The starting design was a 93-residue helical minibinder, modeled against an L-2-amino-thiazoline-4-carboxylic acid hydrolase from Candidatus Bathyarchaeota. All structures and outcomes here were computed, so every statement about binding is a prediction rather than a measurement.

Target sequence: MSLQSPHEFYNVYRDDPAEAKREAYRIGQRMGLAIMEEEDIEGQGLKDLSEIIECAMRQIYGEHNTIVEDGRVIISNSGFCAIMRAALTHNFSWRWIDEHLAWPCLEGLASIVRCDYELRIPSARCRGDKECIHVFELKKDK

Starting design: SNVFEDFFMDPEDKLIYKLIRKIKEVKDKAKKDGSISDEELKKLFNEVIDEFGKIKPNKKAIDYLKSLSAEELFQALVGTDNELWLKFINLLK

Modelled complex:
């Protein structure tokens, strides 16, 4: 892995969105494995997923809340977002980076726990909503 | 592990994000410990700003942060006031 920032990622992949998503997914898998190793997380359940996501979210968001509810992991984020700040600082599209880097990266991270988690984005500030809400859920019962 | 921070933040910005997290930590602790005046909170924030200035000296940027109220500083660094944030970042350049 040679890319070190969202700015570099954007410059390399802005014209190849399919490859961007594939690379972002692989990046997320590497990060998920690193977190699992460092935090001694070995399970494959929603609680394990929520622990990995909490570790990731506290690194890039000013305010966030991660809960496990009714077979889902629900993440709400507000305040600063490192990705939004990079887009503002380096003048590239926040929405593009969310769609092609941040969200696929989270899917890749989740896939280390189990590959059948789905990510849904019912609310995203990059689309004009007031807060970010991410929902992970299994396609089937565990 | 700081793998998300390491990837999502330019190396030059990592000190800035440490500042942001420390400001948030001070605010969160002040809320848990009961009521604190804006003056007392800003004094605590200024201590964090001074420590940042020892590592990354820049008189204009440090004076700017100190000129903000407690609420303005929180919104510039941890919150959503992107205009105040961009002014800070531009002073660092």
């Amino acid at each position: 892995m040679s890319l070190q920032s969202p700015h570099e990622f954007y410059n390399v992949y802005r014209d190849d969105p399919a490859e961007a998503k594939r690379e972002a997914y692989r990046i997320g898998q590497r990060m998920g494995l690193a977190i699992m190793e460092e935090e001694d997380i070995e399970g494959q359940g929603l609680k394990d997923l929520s622990e990995i996501i909490e570790c990731a979210m506290r690194q890039i968001y000013g305010e966030h809340n991660t809960i496990v509810e009714d077979g889902r992991v629900i993440i709400s984020n507000s305040g600063f977002c490192a990705i939004m700040r990079a887009a503002l600082t380096h003048n590239f599209s926040w929405r593009w980076i969310d769609e092609h880097l941040a969200w696929p990266c989270l899917e890749g991270l989740a896939s280390i726990v189990r590959c059948d988690y789905e990510l849904r984005i019912p609310s995203a500030r990059c689309r004009g909503d007031k807060e970010c809400i991410h929902v992970f859920e299994l396609k089937k019962d565990k | 592990s700081n793998v998300f921070e390491d990837f999502f933040m330019d190396p030059e910005d990592k000190l800035i994000y440490k500042l942001i997290r420390k400001i948030k930590e001070v605010k969160d602790k002040a809320k848990k410990d009961g009521s604190i005046s804006d003056e007392e909170l800003k004094k605590l924030f200024n201590e964090v700003i001074d420590e940042f200035g020892k590592i990354k000296p820049n008189k204009k940027a440090i004076d700017y942060l100190k000129s903000l109220s407690a609420e303005e500083l929180f919104q510039a660094l941890v919150g959503t006031d992107n205009e105040l944030w961009l002014k800070f970042i531009n002073l660092l350049k």

The binder's first helix laid Val3, Phe4, Phe7 and Phe8 against a largely hydrophobic target surface that included Ile27, Met31, Ile35, Ile60 and Leu101, while its backbone hydrogen-bonded to target Gln59. Binder Tyr17 and Ile20, in the second helix, rested on target loop residue Phe80. The fifth and sixth helices met the target around Phe80 and Arg85. This design was the initial template, the best design so far, on which each candidate was built and against which it was judged.

Phe7Leu with Trp85Asp yielded a binder predicted to grip the target less firmly than the template. Binder Phe7 had lain against target Leu3, Gln4, Ile27, Met31 and Leu101, and binder Trp85, in the sixth helix, against target Arg85. The candidate could not be placed reliably, so its new contacts were unknown. Losing either aromatic surface could have been costly, and neither mutation was kept.

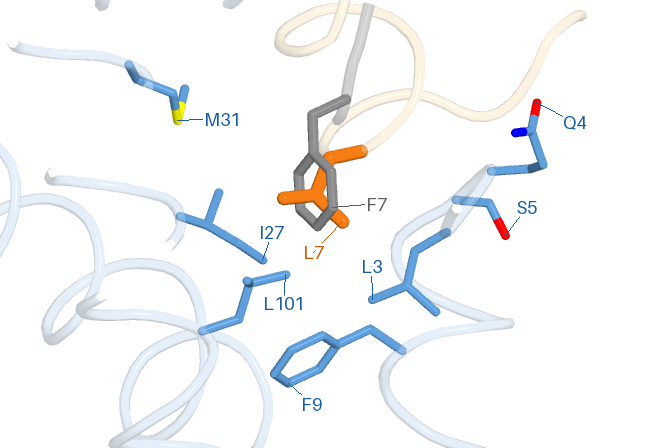
Phe7Leu near target Leu3, Ile27, Met31 and Leu101, with the old side chain gray, the new one orange and target residues blue, as in every close-up. Here and below, any dashes link polar atoms that lie close in one sampled model; the text counts only contacts that most of the models share.

Ser1Asn and Val78Ala, when placed in the template, left predicted binding about where it was. The N-terminal serine had touched target Glu38 and made a backbone hydrogen bond to Gln59; asparagine only grazed Glu38. Ala78, in the fifth helix, lost valine's backbone hydrogen bond with target Phe80. A new bond from binder Asn82 to target Arg85 may have compensated. The template stayed.

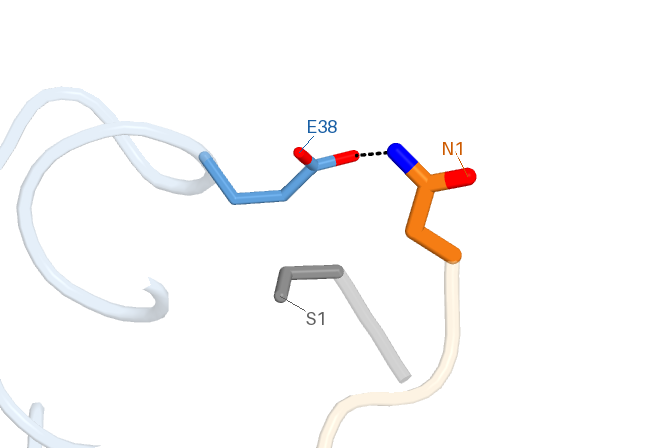
Ser1Asn beside target Glu38.

Under Ser1Val and Leu77Tyr, the modeled interface became neither stronger nor weaker. Val1 kept the bond to target Gln59 and extended its packing from Glu38 to Ala34 and Ile35, as suits a branched hydrophobic side chain. Tyr77, in the fifth helix, lost leucine's backbone bond to target Arg85 and only brushed Phe80. Gains and losses may have canceled, and the pair was set aside.

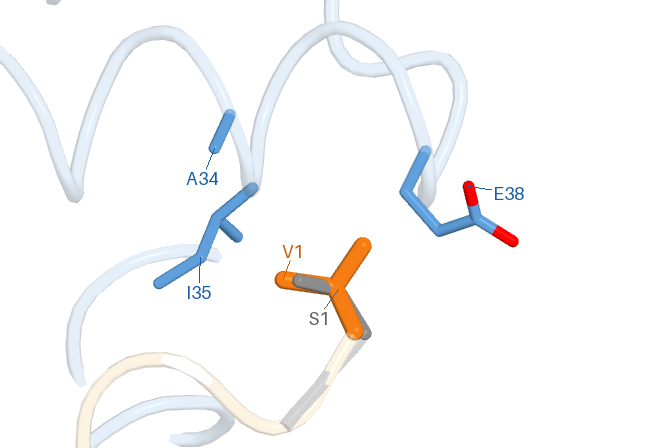
Ser1Val with target Ala34, Ile35 and Glu38.

Glu5Pro with Arg21Lys gave a binder expected to hold the target about as firmly as the template. Proline, which has no backbone NH to donate, replaced the first-helix hydrogen bond to target Gln59 with packing on that residue. In the second helix, Arg21 had scarcely reached Gln59, and lysine made no lasting contact. The exchange appeared tolerable, but was not adopted.

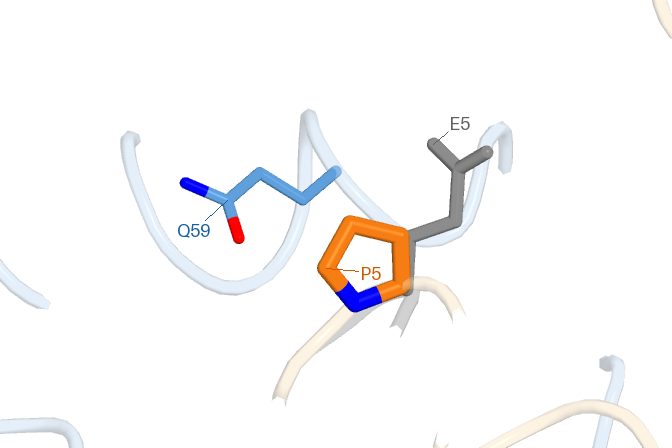
Glu5Pro next to target Gln59.

Ser1Asp, placed alone in the template, left predicted binding essentially unmoved. Aspartate lost the backbone bond to target Gln59 and made only glancing contact with Glu38, a fellow acid. That this cost so little suggested that the serine's contacts contributed little. The template was unchanged.

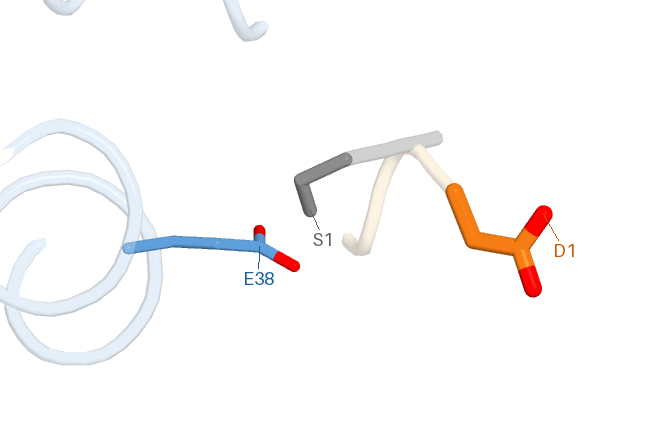
Ser1Asp beside target Glu38.

With Glu51Asp and Val78Ile, the computed interface was about as strong as before. Binder position 51, in the third helix, had no stable target contact with either acid. Ile78 preserved the backbone bond with target Phe80, and its extra carbon came with packing on Gly62. Binder Phe4 meanwhile lost target Leu109. With no net gain, neither mutation went forward.

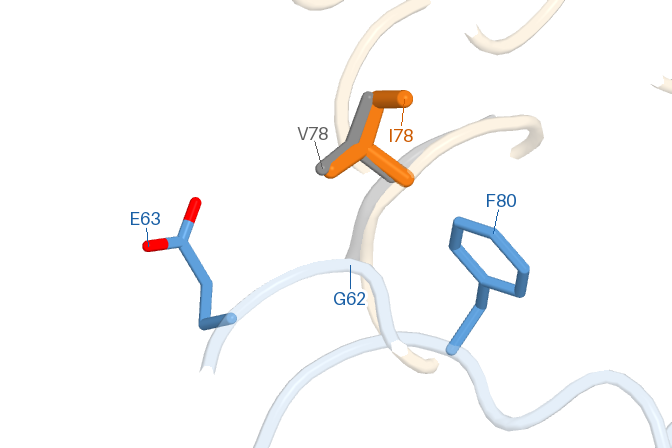
Val78Ile among target Gly62, Glu63 and Phe80.

Tyr17Phe yielded a binder predicted to grip the target more firmly, and it became the template. Both rings packed on target Phe80, and binder Asp10 lost a hydrogen bond to target Ser5, so the contacts did not explain the gain. One plausible reading was that this site favored a nonpolar ring, since a hydroxyl is costly to bury without a good partner.

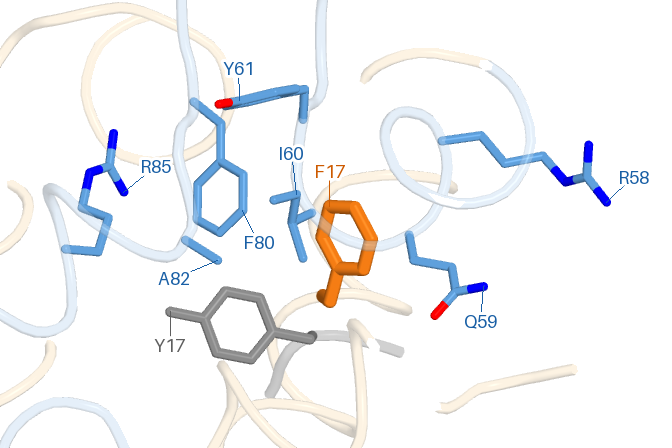
Tyr17Phe with target Gln59, Ile60, Tyr61 and Phe80.

Phe4Leu and Asp13Tyr, introduced together, shifted predicted binding favorably. Leu4 retained target Met31, Ala56, Gln59 and Ile60, including the backbone bond to Gln59, but gave up phenylalanine's reach to Ile35, Cys105, Leu106 and Leu109. In the second helix, Asp13 had made no consistent contact, whereas tyrosine hydrogen-bonded to target Thr89. Binder Val3 also gained target Ala34, and Phe17 gained Tyr61. The smaller leucine may have let its neighbors settle, or the tyrosine may have supplied the benefit. Both entered the template.

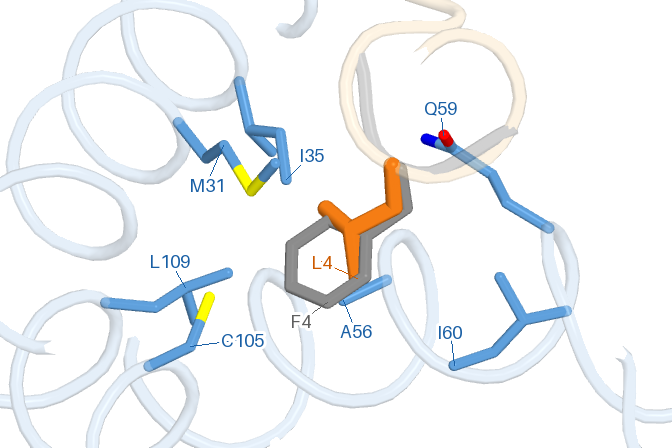
Phe4Leu among target Met31, Ile35, Ala56, Gln59, Ile60, Cys105 and Leu109.

Under Lys59Pro and Trp85Phe, the predicted interface became weaker. Binder position 59 stayed clear of the target, though proline could have disturbed the fourth helix. Binder Trp85 had by now spanned target Phe80 and Arg85, while the smaller phenylalanine reached only Arg85. Binder Phe17 also lost target Ile60 and Tyr61. Either mutation could have been responsible, and both were dropped.

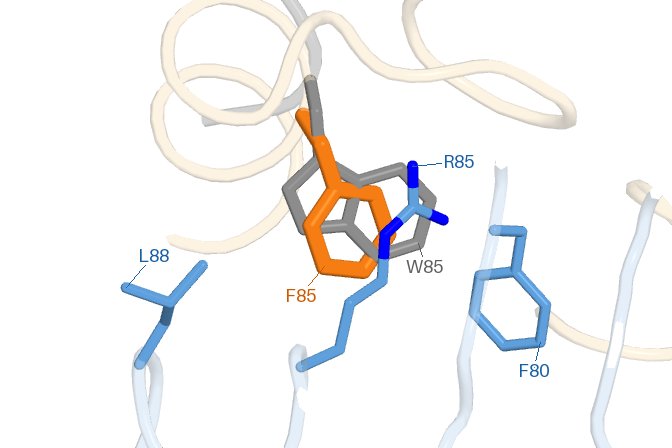
Trp85Phe near target Phe80, Arg85 and Leu88.

Thr80Lys produced a binder expected to grip less firmly than the template. At this binder loop position, threonine and lysine both packed on target Gly79. The losses lay elsewhere, including binder Phe17 with target Tyr61 and binder Trp85 with target Phe80. A long, charged side chain may have shifted the loop and its surroundings, so threonine stayed.

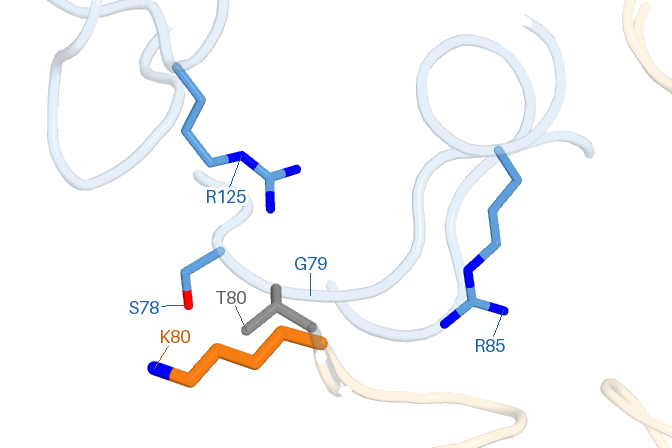
Thr80Lys with target Ser78, Gly79, Arg85 and Arg125.

Phe17Ser, when placed in the template, shifted predicted binding very unfavorably. The binder's ring had bridged target Gln59, Ile60, Tyr61 and Phe80, and serine kept steady contact with none of them. Binder Ser1 and Val3 also slipped off target Ile35. This single mutation suggested that the ring was an anchor that a small polar residue could not replace. Phe17 was retained.

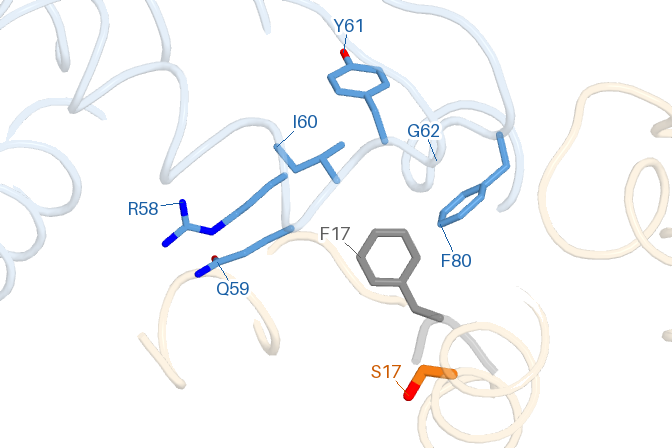
Phe17Ser facing target Gln59, Ile60, Tyr61 and Phe80.

Under Ser1Leu and Lys24Asn, the interface was predicted to become far weaker, and the pair was discarded. Binder Ser1 had contacted target Ile35, Glu38 and Gln59, and Lys24, in the second helix, had lain against target Glu63. No trustworthy binding arrangement emerged. Earlier tolerance at position 1 cast suspicion on losing the long, positive lysine beside an acid, although leucine's bulk could not be excluded.

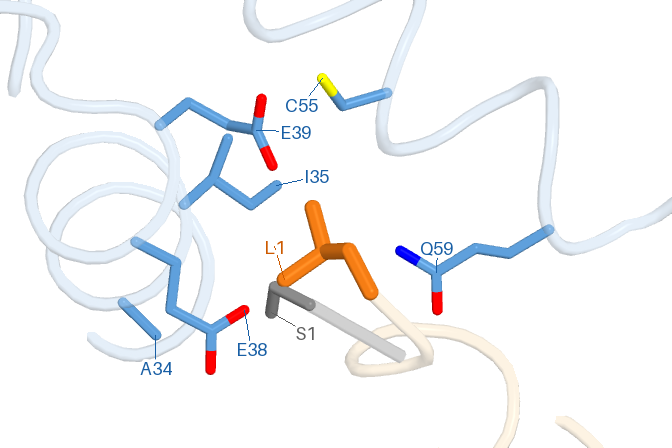
Ser1Leu near target Ala34, Ile35, Glu38 and Gln59.

Phe7Leu with Asp81Val yielded a binder predicted to grip far less firmly. Binder Phe7 had linked target Leu3, Gln4 and Ser5 with Ile27, Met31 and Leu101, whereas loop residue Asp81 had only skimmed target Arg85. The model found no dependable placement. Both candidates carrying Leu7 had ended this way, which pointed to a need for the broad ring, though the mutation was never tested alone. The template stood.

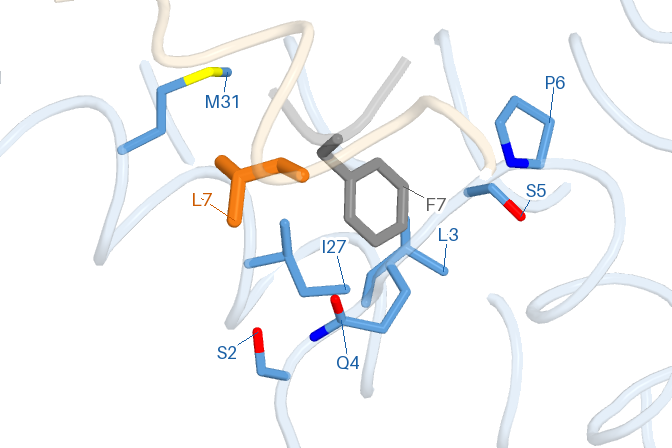
Phe7Leu with target Leu3, Gln4, Ser5, Ile27 and Met31.

Glu5Tyr and Met9Ile, added to the template, moved predicted binding unfavorably. Tyr5 packed on target Gln59 but lost the backbone bond to it, as did binder Ser1. In the loop after the first helix, Met9 had rested on target Phe80 and Ala82; isoleucine only grazed Gln4 and Ala82. The shorter, branched side chain may have lacked methionine's reach, but its effect could not be separated from the tyrosine's. Neither was kept.

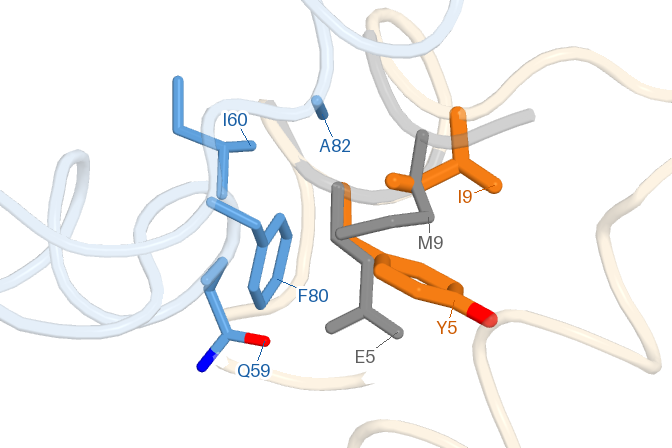
Met9Ile and Glu5Tyr with target Gln59, Ile60, Phe80 and Ala82.

Under Glu5Gln and Trp85Arg, the modeled interface became far stronger. Binder Gln5 kept the backbone bond to target Gln59, added a side-chain bond to that residue's backbone and packed against it. An amide can donate a hydrogen bond to a backbone carbonyl, which a charged glutamate cannot. Binder Arg85 left target Arg85 but still lay on Phe80, an aromatic partner that suits arginine's flat, positive end. Binder Thr80 also gained target Ser78. Credit could not be divided, and both mutations joined the template.

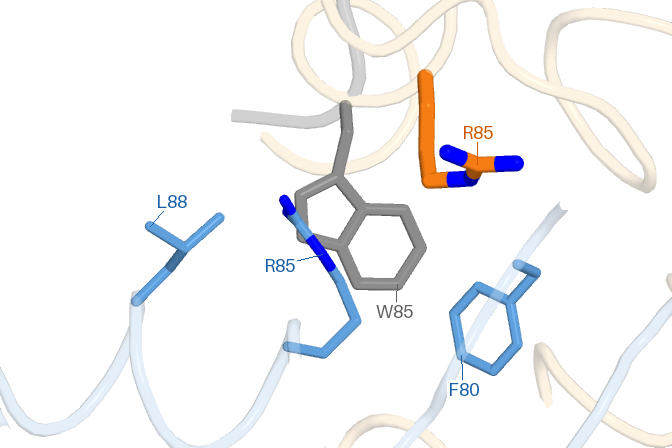
Trp85Arg near target Phe80, Arg85 and Leu88.

Phe17Gln with Val78Leu gave a binder expected to hold the target far less firmly. Binder Phe17 had covered target Gln59, Ile60, Tyr61 and Phe80, while Val78 had packed on Gly62 and Glu63 and bonded to the Phe80 backbone. The new complex was too uncertain to yield contacts. Given the serine result, and the apparent tolerance of alanine and isoleucine at position 78, losing the ring seemed the likelier cause. The template was kept.

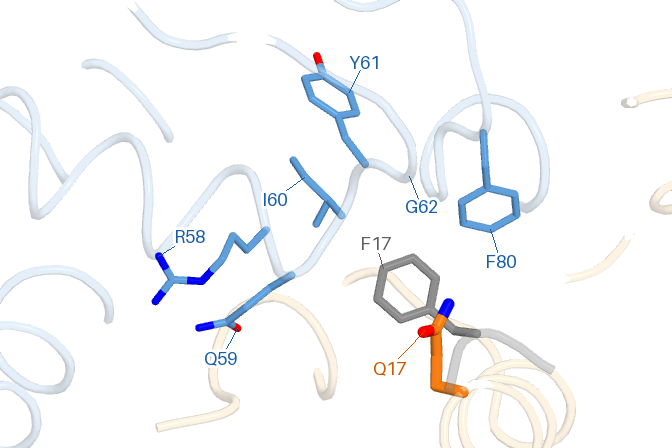
Phe17Gln facing target Gln59, Ile60, Tyr61 and Phe80.

The best design overall carried Phe4Leu, Glu5Gln, Asp13Tyr, Tyr17Phe and Trp85Arg. It was predicted to bind far better than the start, with a confidently modeled interface.

Final design: SNVLQDFFMDPEYKLIFKLIRKIKEVKDKAKKDGSISDEELKKLFNEVIDEFGKIKPNKKAIDYLKSLSAEELFQALVGTDNELRLKFINLLK

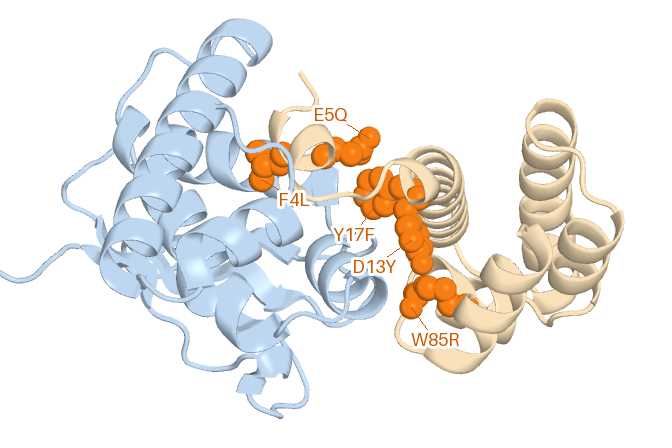
The whole final complex, with the target pale blue, the binder pale orange and side chains differing from the start as orange spheres.

The predictions favored a hydrophobic first helix, with binder Val3, Leu4, Phe7 and Phe8 covering the target surface around Met31, Ile60 and Leu101. They also favored backbone hydrogen bonds to target Gln59, joined by a neutral amide at binder position 5. The clearest preference was for a nonpolar aromatic ring at binder position 17, between target residues 59 to 61 and Phe80.

Around these, the best model placed binder Ile20 and Arg85 on target Phe80, with Val78 and Gly79 bonded to its backbone. Binder Tyr13 now packed on target Arg85, Arg21 bonded to the backbone of target Tyr61 and Gly62, and Lys24 formed a salt bridge with target Glu63. Leu4, Gln5, Tyr13 and Arg85 were supported only as members of pairs.

Binder positions 1 and 78 accepted some variation without predicted gain. The predictions argued most directly against serine in place of the ring at 17 and lysine at 80. More tentatively, they disfavored shrinking binder Phe7, replacing Met9 with a branched residue or removing the positive charge at 24.